# Fitting a helical minibinder to a putative pre-16S rRNA nuclease

How do you bind a surface where greasy side chains sit among charges and exposed backbone? Covering the greasy parts pays, but it also strips water from their polar neighbours, which then need new partners. That is the problem posed by our target, a putative pre-16S rRNA nuclease from Candidatus Paracaedibacteraceae, and we approach it with a 63-residue minibinder.

Here is the target: MPLISKEEFFALKLKRKRVLGLDVGNKTVGIAVSDASWLIASPLKLLKRANLTADIKALLSVYKDYNACCCVVGLPMNMNGTEGPQAGVVRSFIGFLLKQEDVPVFLWDERLSTVAVTRTLLEADLSRKRRAEVVDKMAATYILQGSLDLCSTHERQILKD

And here is the starting binder: NEEEEEEELEETFRIIEEDLRRNYRGSPGYKKVMRALRRLKRRGQRKAMIQLYQLFKVLASSQ

Backbone model:
Amino acid sequence: MPLISKEEFFALKLKRKRVLGLDVGNKTVGIAVSDASWLIASPLKLLKRANLTADIKALLSVYKDYNACCCVVGLPMNMNGTEGPQAGVVRSFIGFLLKQEDVPVFLWDERLSTVAVTRTLLEADLSRKRRAEVVDKMAATYILQGSLDLCSTHERQILKD
Amino acid sequence: NEEEEEEELEETFRIIEEDLRRNYRGSPGYKKVMRALRRLKRRGQRKAMIQLYQLFKVLASSQ
Repeated sequence: MPLISKEEFFALKLKRKRVLGLDVGNKTVGIAVSDASWLIASPLKLLKRANLTADIKALLSVYKDYNACCCVVGLPMNMNGTEGPQAGVVRSFIGFLLKQEDVPVFLWDERLSTVAVTRTLLEADLSRKRRAEVVDKMAATYILQGSLDLCSTHERQILKD
Repeated sequence: NEEEEEEELEETFRIIEEDLRRNYRGSPGYKKVMRALRRLKRRGQRKAMIQLYQLFKVLASSQ
């Protein structure tokens, strides 16, 4: 099954491969990549969308070049827990990807990422205007880092048990 | 445990430092960001180190 559960995602860490994080929009796909130990998400590129076939080909090229084992894809959510208006764009992209390749995809709730960045920016002495610009450019990185942090939290809980 | 947390902190810093040294040494703000990262490392603030690194990379790639 190409959409994977949280538990299936955690199990992929044993492969010691990288993870891609994706922020799928109408005009671009933001791509982030992890290290092989799943500690750090790094911004990688902003892919300009052309059409679904070209977009998927470009994504799969990155996936192979970085020896990735799965994609974490952000899913826009309204605050009440329903899917946001951009969720259809995301699901259409994923649907086309999965028709082409059996890539494991883990969906990530995008509501979870903003507060820690604000704190970090204040410590880095950045202006409020600059913070807004950075948040807009870092979406894929935040999505990916959140999923890596979830995996680390799970591992610590297993050790306590 | 404390040893595992310290090892994770050290490895996080090593990955960040190597990437910045190899790829961004000539970039504006490199020395300032490295000083801030070392300060965060001394305070054991691994997540803040990662966030500052991510921020720097986005800013350094923006034109």

Every structure and outcome we discuss comes from computation, and none from experiment. Each variant is made from the best design so far, which I call the parent sequence.

At the start, the binder's first helix lies against target D35, L39 and I40. Its third helix also meets I40, continues along the target strand to P43, and touches the target helices carrying L121 and M138.

## The first helix and the target's C-terminal helix

We begin with E4F and E7I, both in the binder's first helix, and the variant is predicted to bind better. Glutamate at position 4 only grazes target L159, whereas phenylalanine rests against both L159 and R156. An aromatic ring plausibly suits a leucine and the hydrocarbon stretch of an arginine. Nearby, binder E8 gains a hydrogen bond to target S152, though it also approaches the like charge of target E155.

Position 7 has no lasting target contact before or after, so E4F is the likelier contributor, but the pair cannot be separated here. Both edits enter the parent sequence.

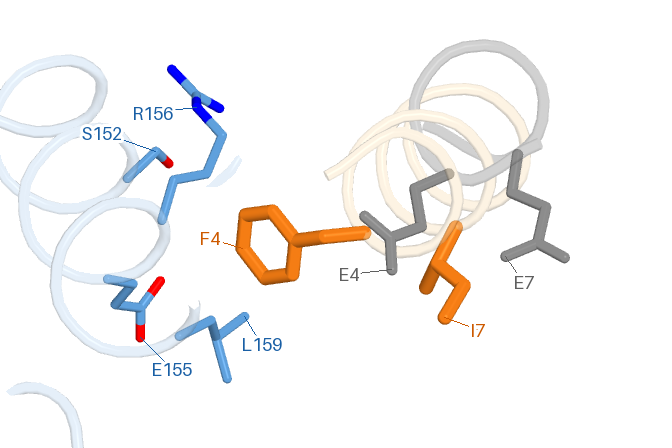
E4F and E7I with target S152, E155, R156 and L159, showing old side chains in gray, new ones in orange and target residues in blue. In every panel, a dashed line is a polar contact in that particular model; some don't hold up in repeat predictions, and the text doesn't count them.

Next we pair F4Y with R46T, in the third helix, and the modelled interaction gets weaker. Tyrosine stays against target R156 and hydrogen-bonds to E155, but leaves L159. Threonine, much shorter than arginine, gives up the hydrogen bond from position 46 to the backbone of target L39. The bonds from binder E8 to target S152 and from binder Y53 to target S42 disappear too. Either edit could be responsible, and we keep neither.

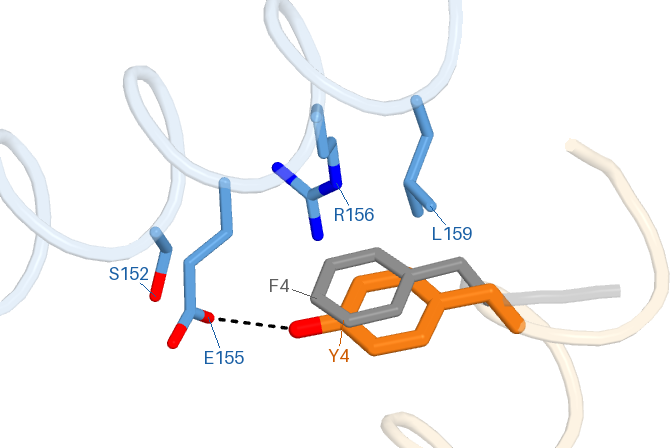
F4Y beside target S152, E155, R156 and L159.

## The target strand and its neighbouring helix

Now take I50Q and V58T, both in the third helix. This variant underperforms in silico by a wide margin. Glutamine 50 preserves the contact with target I40 and adds a hydrogen bond to the L39 backbone. Valine 58 sits among target P43, V134, K137 and M138, but threonine retains only M138. The two are similar in size, so perhaps the hydroxyl is unwelcome in this largely nonpolar spot.

Meanwhile, binder T12, I15 and I16 all come away from target I40. New contacts, including a salt bridge from binder K47 to target D149, do not compensate, and the parent sequence stands.

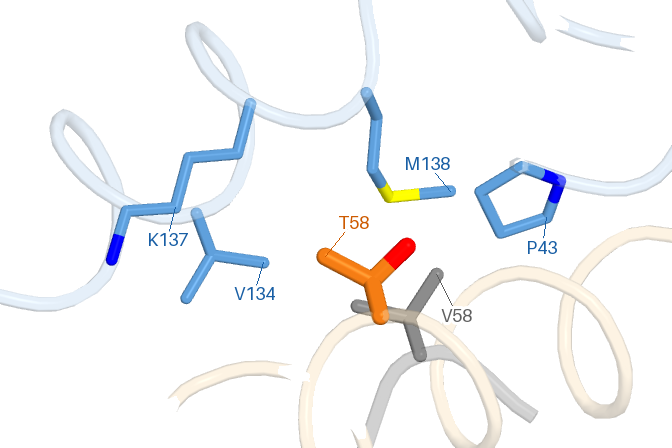
V58T among target P43, V134, K137 and M138.

With I15V and Q54H, predicted binding is much weaker. In the parent sequence, binder I15 leans on target D35 and I40, while binder Q54 touches target T141 and hydrogen-bonds to Q145 and the backbone of A41. The variant cannot be placed reliably on the target, so we have no new contacts to read. A shorter side chain at 15 and a rigid ring at 54 could each spoil the fit, but that is conjecture. Both edits are dropped.

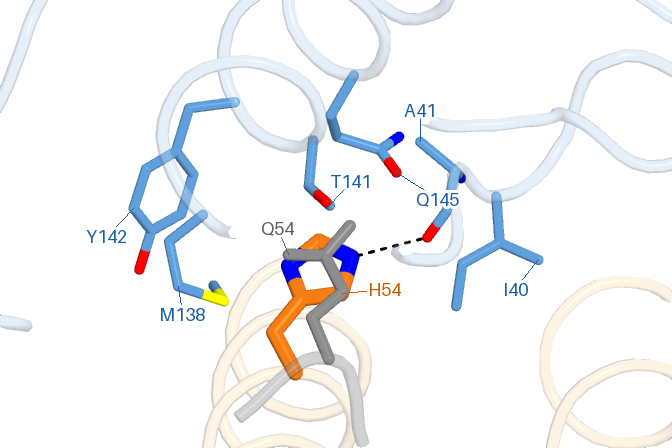
Q54H with target I40, A41, M138, T141, Y142 and Q145.

A single edit in the first helix, E11R, is predicted to destabilize the complex. The glutamate lies against target L39, and the arginine exchanges that contact for a hydrogen bond to target S37. A bond that competes with water may be worth little, and the charge reversal may have a cost of its own. We stay with glutamate.

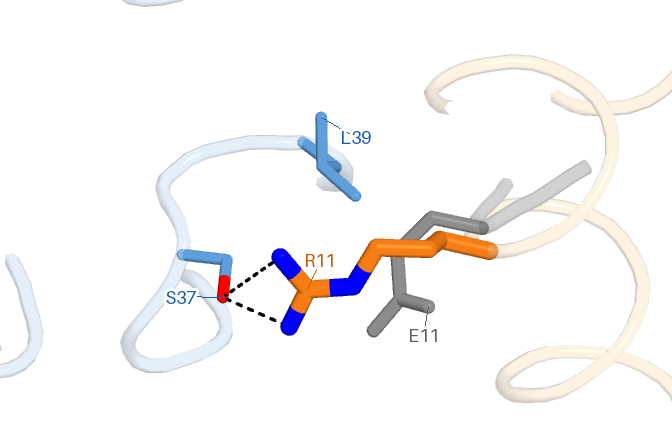
E11R near target S37 and L39.

Combine N1M, at the binder's N terminus, with Q54H, and the variant is predicted to bind far worse. Methionine settles on target L159, which asparagine only brushes. Histidine keeps the hydrogen bond to the target A41 backbone and touches M138, T141 and Q145, but no longer hydrogen-bonds to Q145. Binder I50 picks up target Q145, while binder V58 loses target P43.

We discard this pair as well. Two large setbacks now share Q54H, which suggests that glutamine's amide bridges strand and helix in a way histidine cannot, although neither variant isolates the edit.

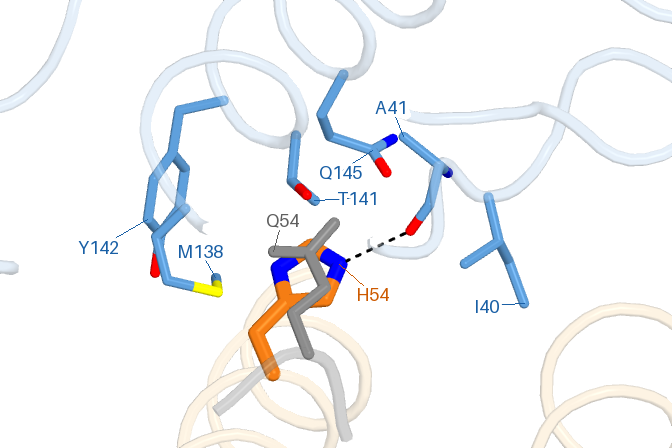
Q54H and the surrounding target residues I40, A41, M138, T141, Y142 and Q145.

## The first helix around target L39 and I40

What about I15L together with Q63V? The modelled interaction gets stronger. Leucine touches the same target residues as isoleucine, D35 and I40. At the binder's C terminus, glutamine 63 skims target R130, and valine has no persistent partner. Moving the branch point of residue 15 may ease its fit, and leucine generally favors helices, but the contacts do not explain the gain. Both edits are carried forward.

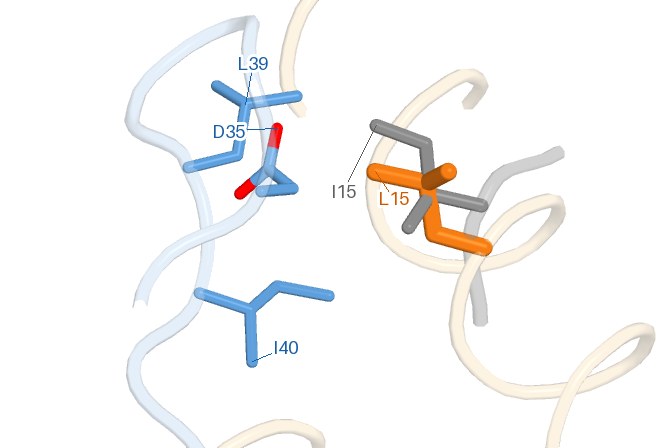
I15L alongside target D35, L39 and I40.

At the same position, L15W heavily underperforms the new parent sequence in silico. Tryptophan still meets target D35 and I40, and binder R46 gains a salt bridge with target D149, but binder E8 loses its contact with target L39. My inference is that the bulky indole shifts how the first helix sits. Because this edit comes alone, we can assign the loss to it, and leucine stays.

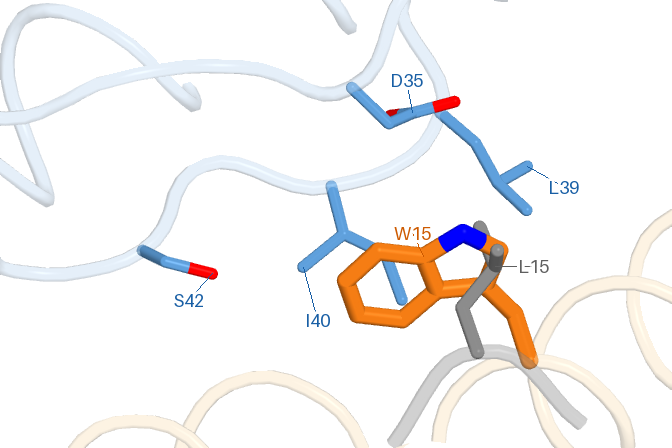
L15W with target D35, L39, I40 and S42.

Reversing a charge with E8R leaves predicted binding about the same. Both side chains lie on target L39 and hydrogen-bond to S152. Glutamate forms a salt bridge with target R156 while sitting near the negative E155; arginine pairs with E155 while sitting near the target's positive K13. Each has an attraction and a repulsion, which probably makes this an even trade. The parent sequence keeps E8.

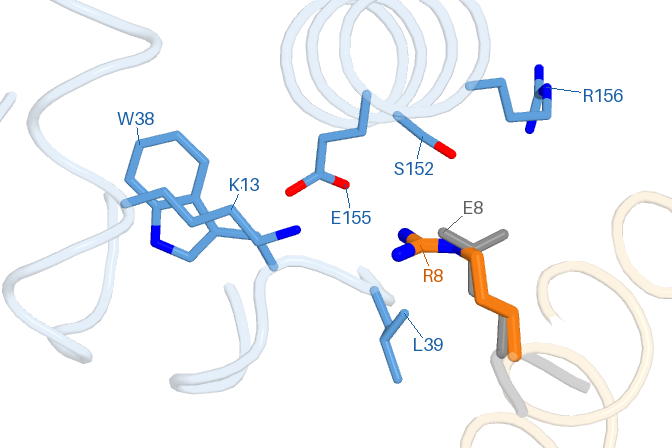
E8R amid target K13, W38, L39, S152, E155 and R156.

T12S removes one methyl group from the first helix, and it is predicted to stabilize the complex. Serine touches target I40, as threonine does. The differences appear elsewhere: binder L15 now reaches target L39, and the backbone of binder L59 hydrogen-bonds to target R130. The smaller, unbranched residue may let the whole binder settle a little differently. S12 joins the parent sequence.

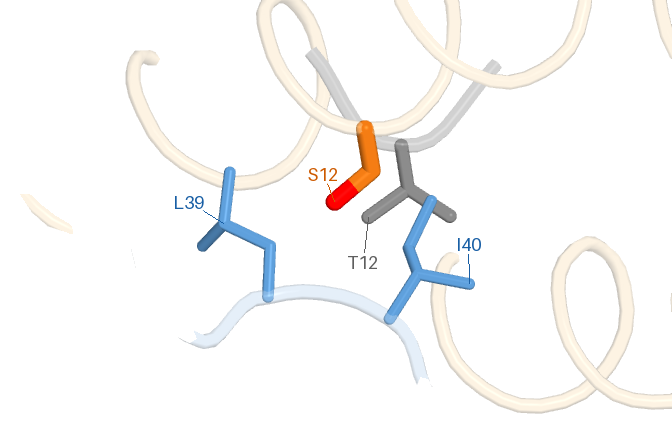
T12S next to target L39 and I40.

## The central contacts and their flanks

F4W and S62G alter opposite ends of the binder, and the variant performs on a par with the parent sequence in silico. Tryptophan covers target R156 and L159, though it lacks the contact with E155 that phenylalanine now makes. In the tail, a glancing contact with target K137 becomes an equally faint one with R130. Position 4 seems to have room for a larger ring, but neither edit is adopted.

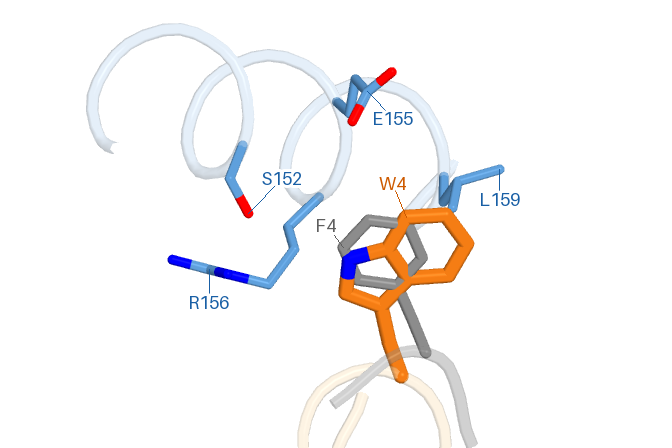
F4W with target S152, E155, R156 and L159.

In the third helix, I50L with Y53H makes the modelled interaction much weaker. Leucine 50 holds on to target I40 and adds Q145. Tyrosine 53 both covers target I40 and hydrogen-bonds to S42, whereas the shorter histidine hardly reaches either. Binder S12 and I16 also lose I40, and binder F4 loses target E155, although binder L55 gains target M138.

The loss of tyrosine's double role is a tempting explanation, but I50L may contribute. We leave both edits behind.

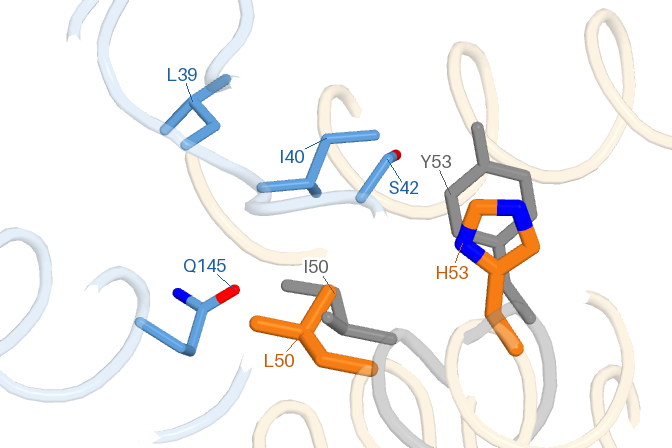
I50L and Y53H with target L39, I40, S42 and Q145.

The variant carrying E11V and Q54F is predicted to bind much worse. In the parent sequence, binder E11 is now only marginally in touch with target L39, while binder Q54 lies against target M138 and T141 and bonds to A41 and Q145. No trustworthy arrangement of the new complex emerges, so any explanation is tentative. Phenylalanine's side chain can form neither hydrogen bond, which fits our suspicion that position 54 needs its amide. The parent sequence is unchanged.

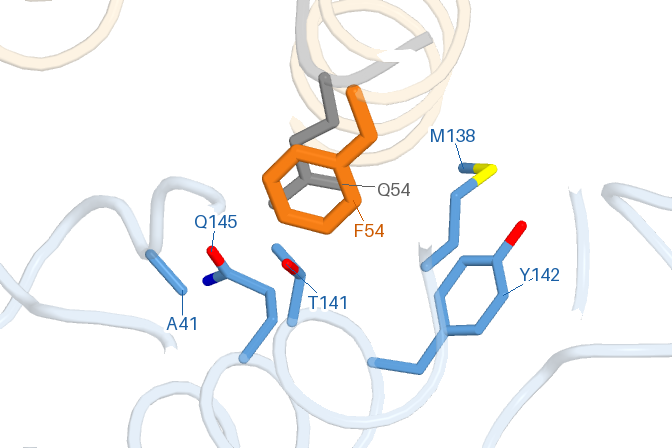
Q54F with target A41, M138, T141, Y142 and Q145.

Now consider F4E and V58I, which together are predicted to destabilize the complex severely. Glutamate gives up the ring's packing against target E155, R156 and L159, keeping just a trace of contact with L159. Isoleucine 58 has the same target neighbours as valine: P43, V134, K137 and M138. Hydrogen bonds vanish on both flanks, from binder E8 to target S152 and from the binder L59 backbone to target R130.

Removing the ring and placing an acid near target E155 looks costly, though crowding by the larger isoleucine remains possible. Neither edit is retained.

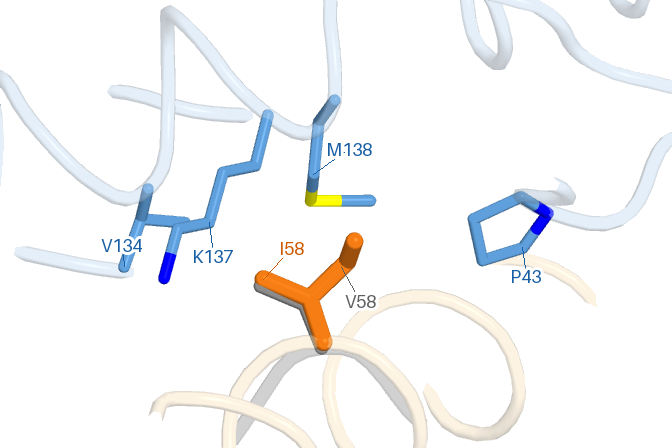
V58I among target P43, V134, K137 and M138.

When we make F4N and R46V, predicted binding is far weaker. Asparagine scarcely reaches target L159, and valine cannot replace arginine's hydrogen bond to the target L39 backbone. Along the first helix, binder E8, S12 and L15 lose their contacts with target S152, I40 and L39, respectively. This again fits a preference for a ring at position 4, with the caveat that position 46 changes too. We keep F4 and R46.

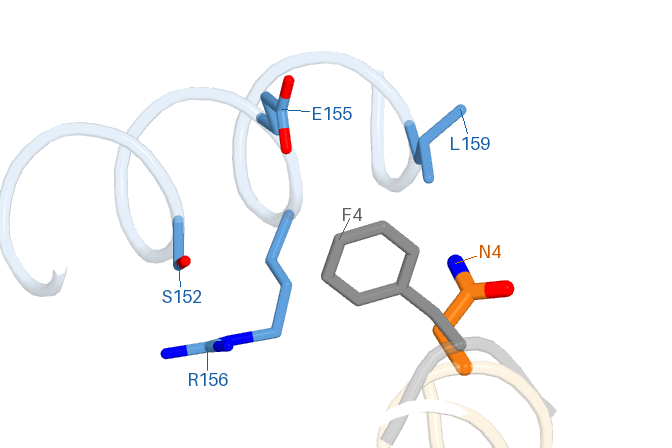
F4N near target S152, E155, R156 and L159.

## The rim of the interface and the binder's loops

E11Q with S62D makes no appreciable difference to the modelled interaction. Glutamine 11, like glutamate, only brushes target L39. Aspartate 62 turns a faint contact with target K137 into a salt bridge, but also comes close to the negative target E133, and the bond from the binder L59 backbone to target R130 is lost. The gains and costs may cancel, and the pair is not taken forward.

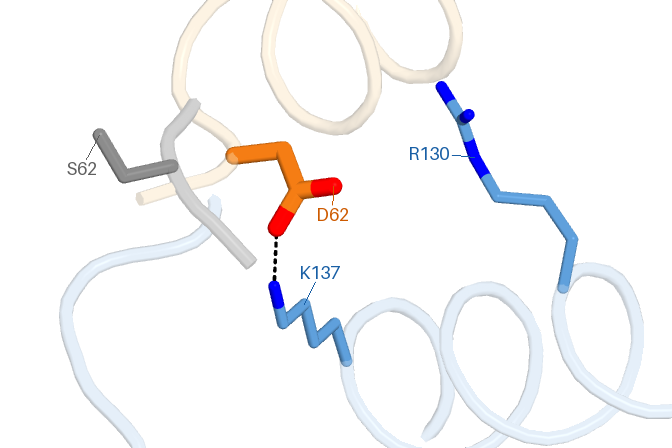
S62D with target R130 and K137.

Trimming a third-helix side chain with Q51A gives a variant that is predicted to bind about equally well. In the starting design, this glutamine hydrogen-bonds to target T120, but in the current parent sequence it has no stable target contact, and neither does alanine. There is apparently little left to lose. Q51 remains.

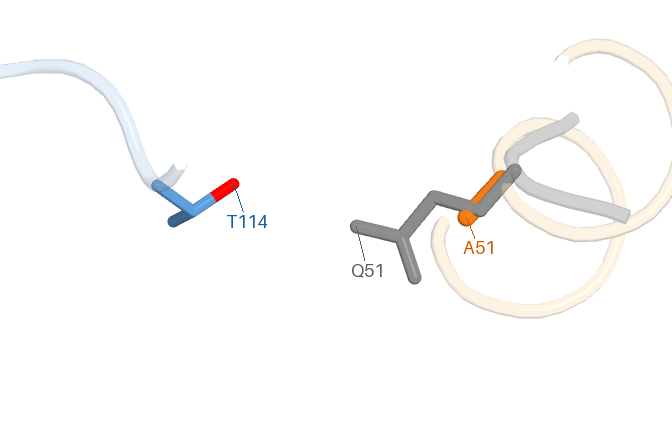
Q51A with target T114.

P28K, in a binder loop, roughly matches the parent sequence in silico. Neither proline nor lysine engages the target in any sustained way, so the added charge and backbone freedom presumably matter little to the interface. We retain proline.

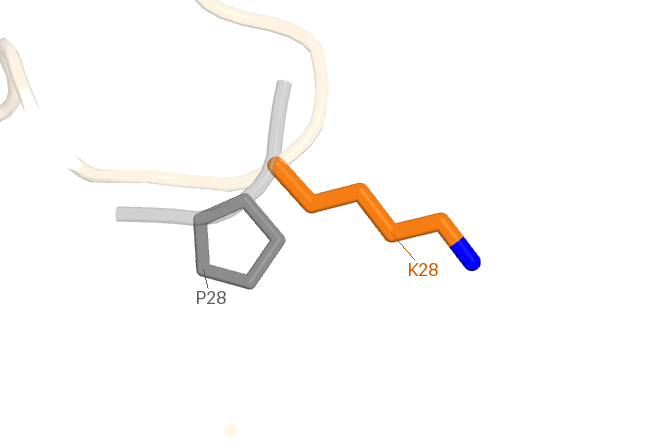
P28K, with no target residue close enough to be drawn.

With R46Q on its own, predicted binding is weaker. Arginine donates a hydrogen bond to the backbone of target L39, whereas glutamine merely grazes target R156. Binder F4 also loses target E155, binder L15 loses target L39, and the binder L59 backbone loses target R130. Threonine, valine and glutamine all miss the L39 backbone bond, suggesting that it depends on arginine's reach and guanidinium group. R46 stays.

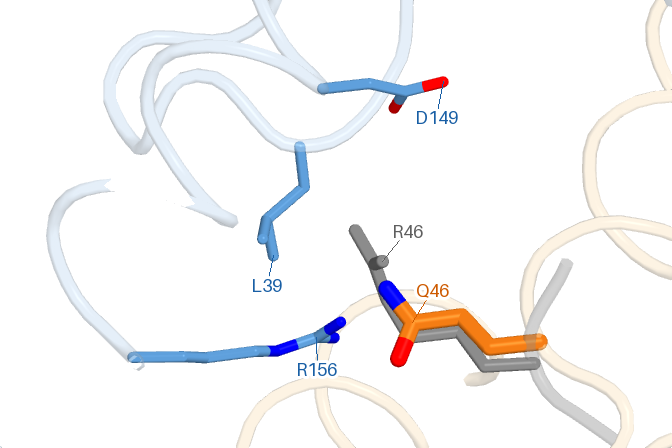
R46Q with target L39, D149 and R156.

## The interface as a whole

The best design carries E4F, E7I, T12S, I15L and Q63V. It is predicted to bind far better than the starting binder, and its interface is modelled with confidence.

Here is its sequence: NEEFEEIELEESFRLIEEDLRRNYRGSPGYKKVMRALRRLKRRGQRKAMIQLYQLFKVLASSV

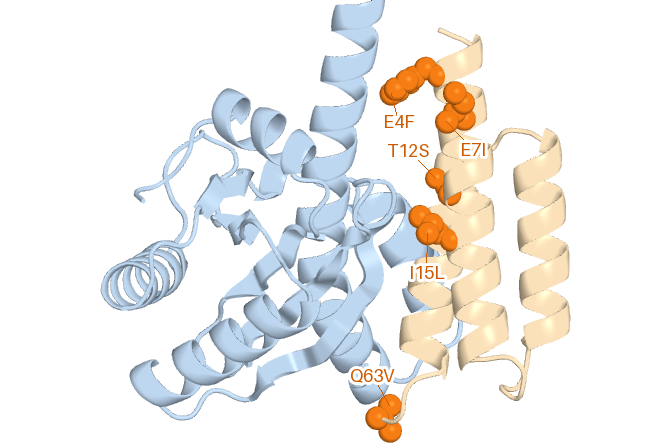
The whole final complex, with the target in pale blue, the binder in pale orange and the side chains that differ from the start as orange spheres.

So what does this target want? The predictions favor a snug, mostly nonpolar cluster around target I40, built from binder S12, L15, I16, I50 and Y53. Size matters here: serine is preferred to threonine at 12, and leucine is strongly preferred to tryptophan at 15.

Around that cluster, they favor well-placed hydrogen bonds: arginine at binder position 46 for the target L39 backbone, tyrosine at 53 for target S42, and glutamine at 54 for target A41 and Q145. On the flanks, they favor phenylalanine or tryptophan at 4 against target R156 and L159, and valine at 58 among target P43, V134, K137 and M138. Of these positions, only 46 is tested alone, so the other preferences are inferred from paired edits.

Binder positions 8, 28, 51 and 62 tolerate the replacements tried, with no predicted gain. The predictions argue against great bulk at 15, arginine at 11 and shorter side chains at 46, and probably against rings at 54 and small polar residues at 4. They also give no reason to sacrifice packing around target L39 and I40 for an extra hydrogen bond or salt bridge.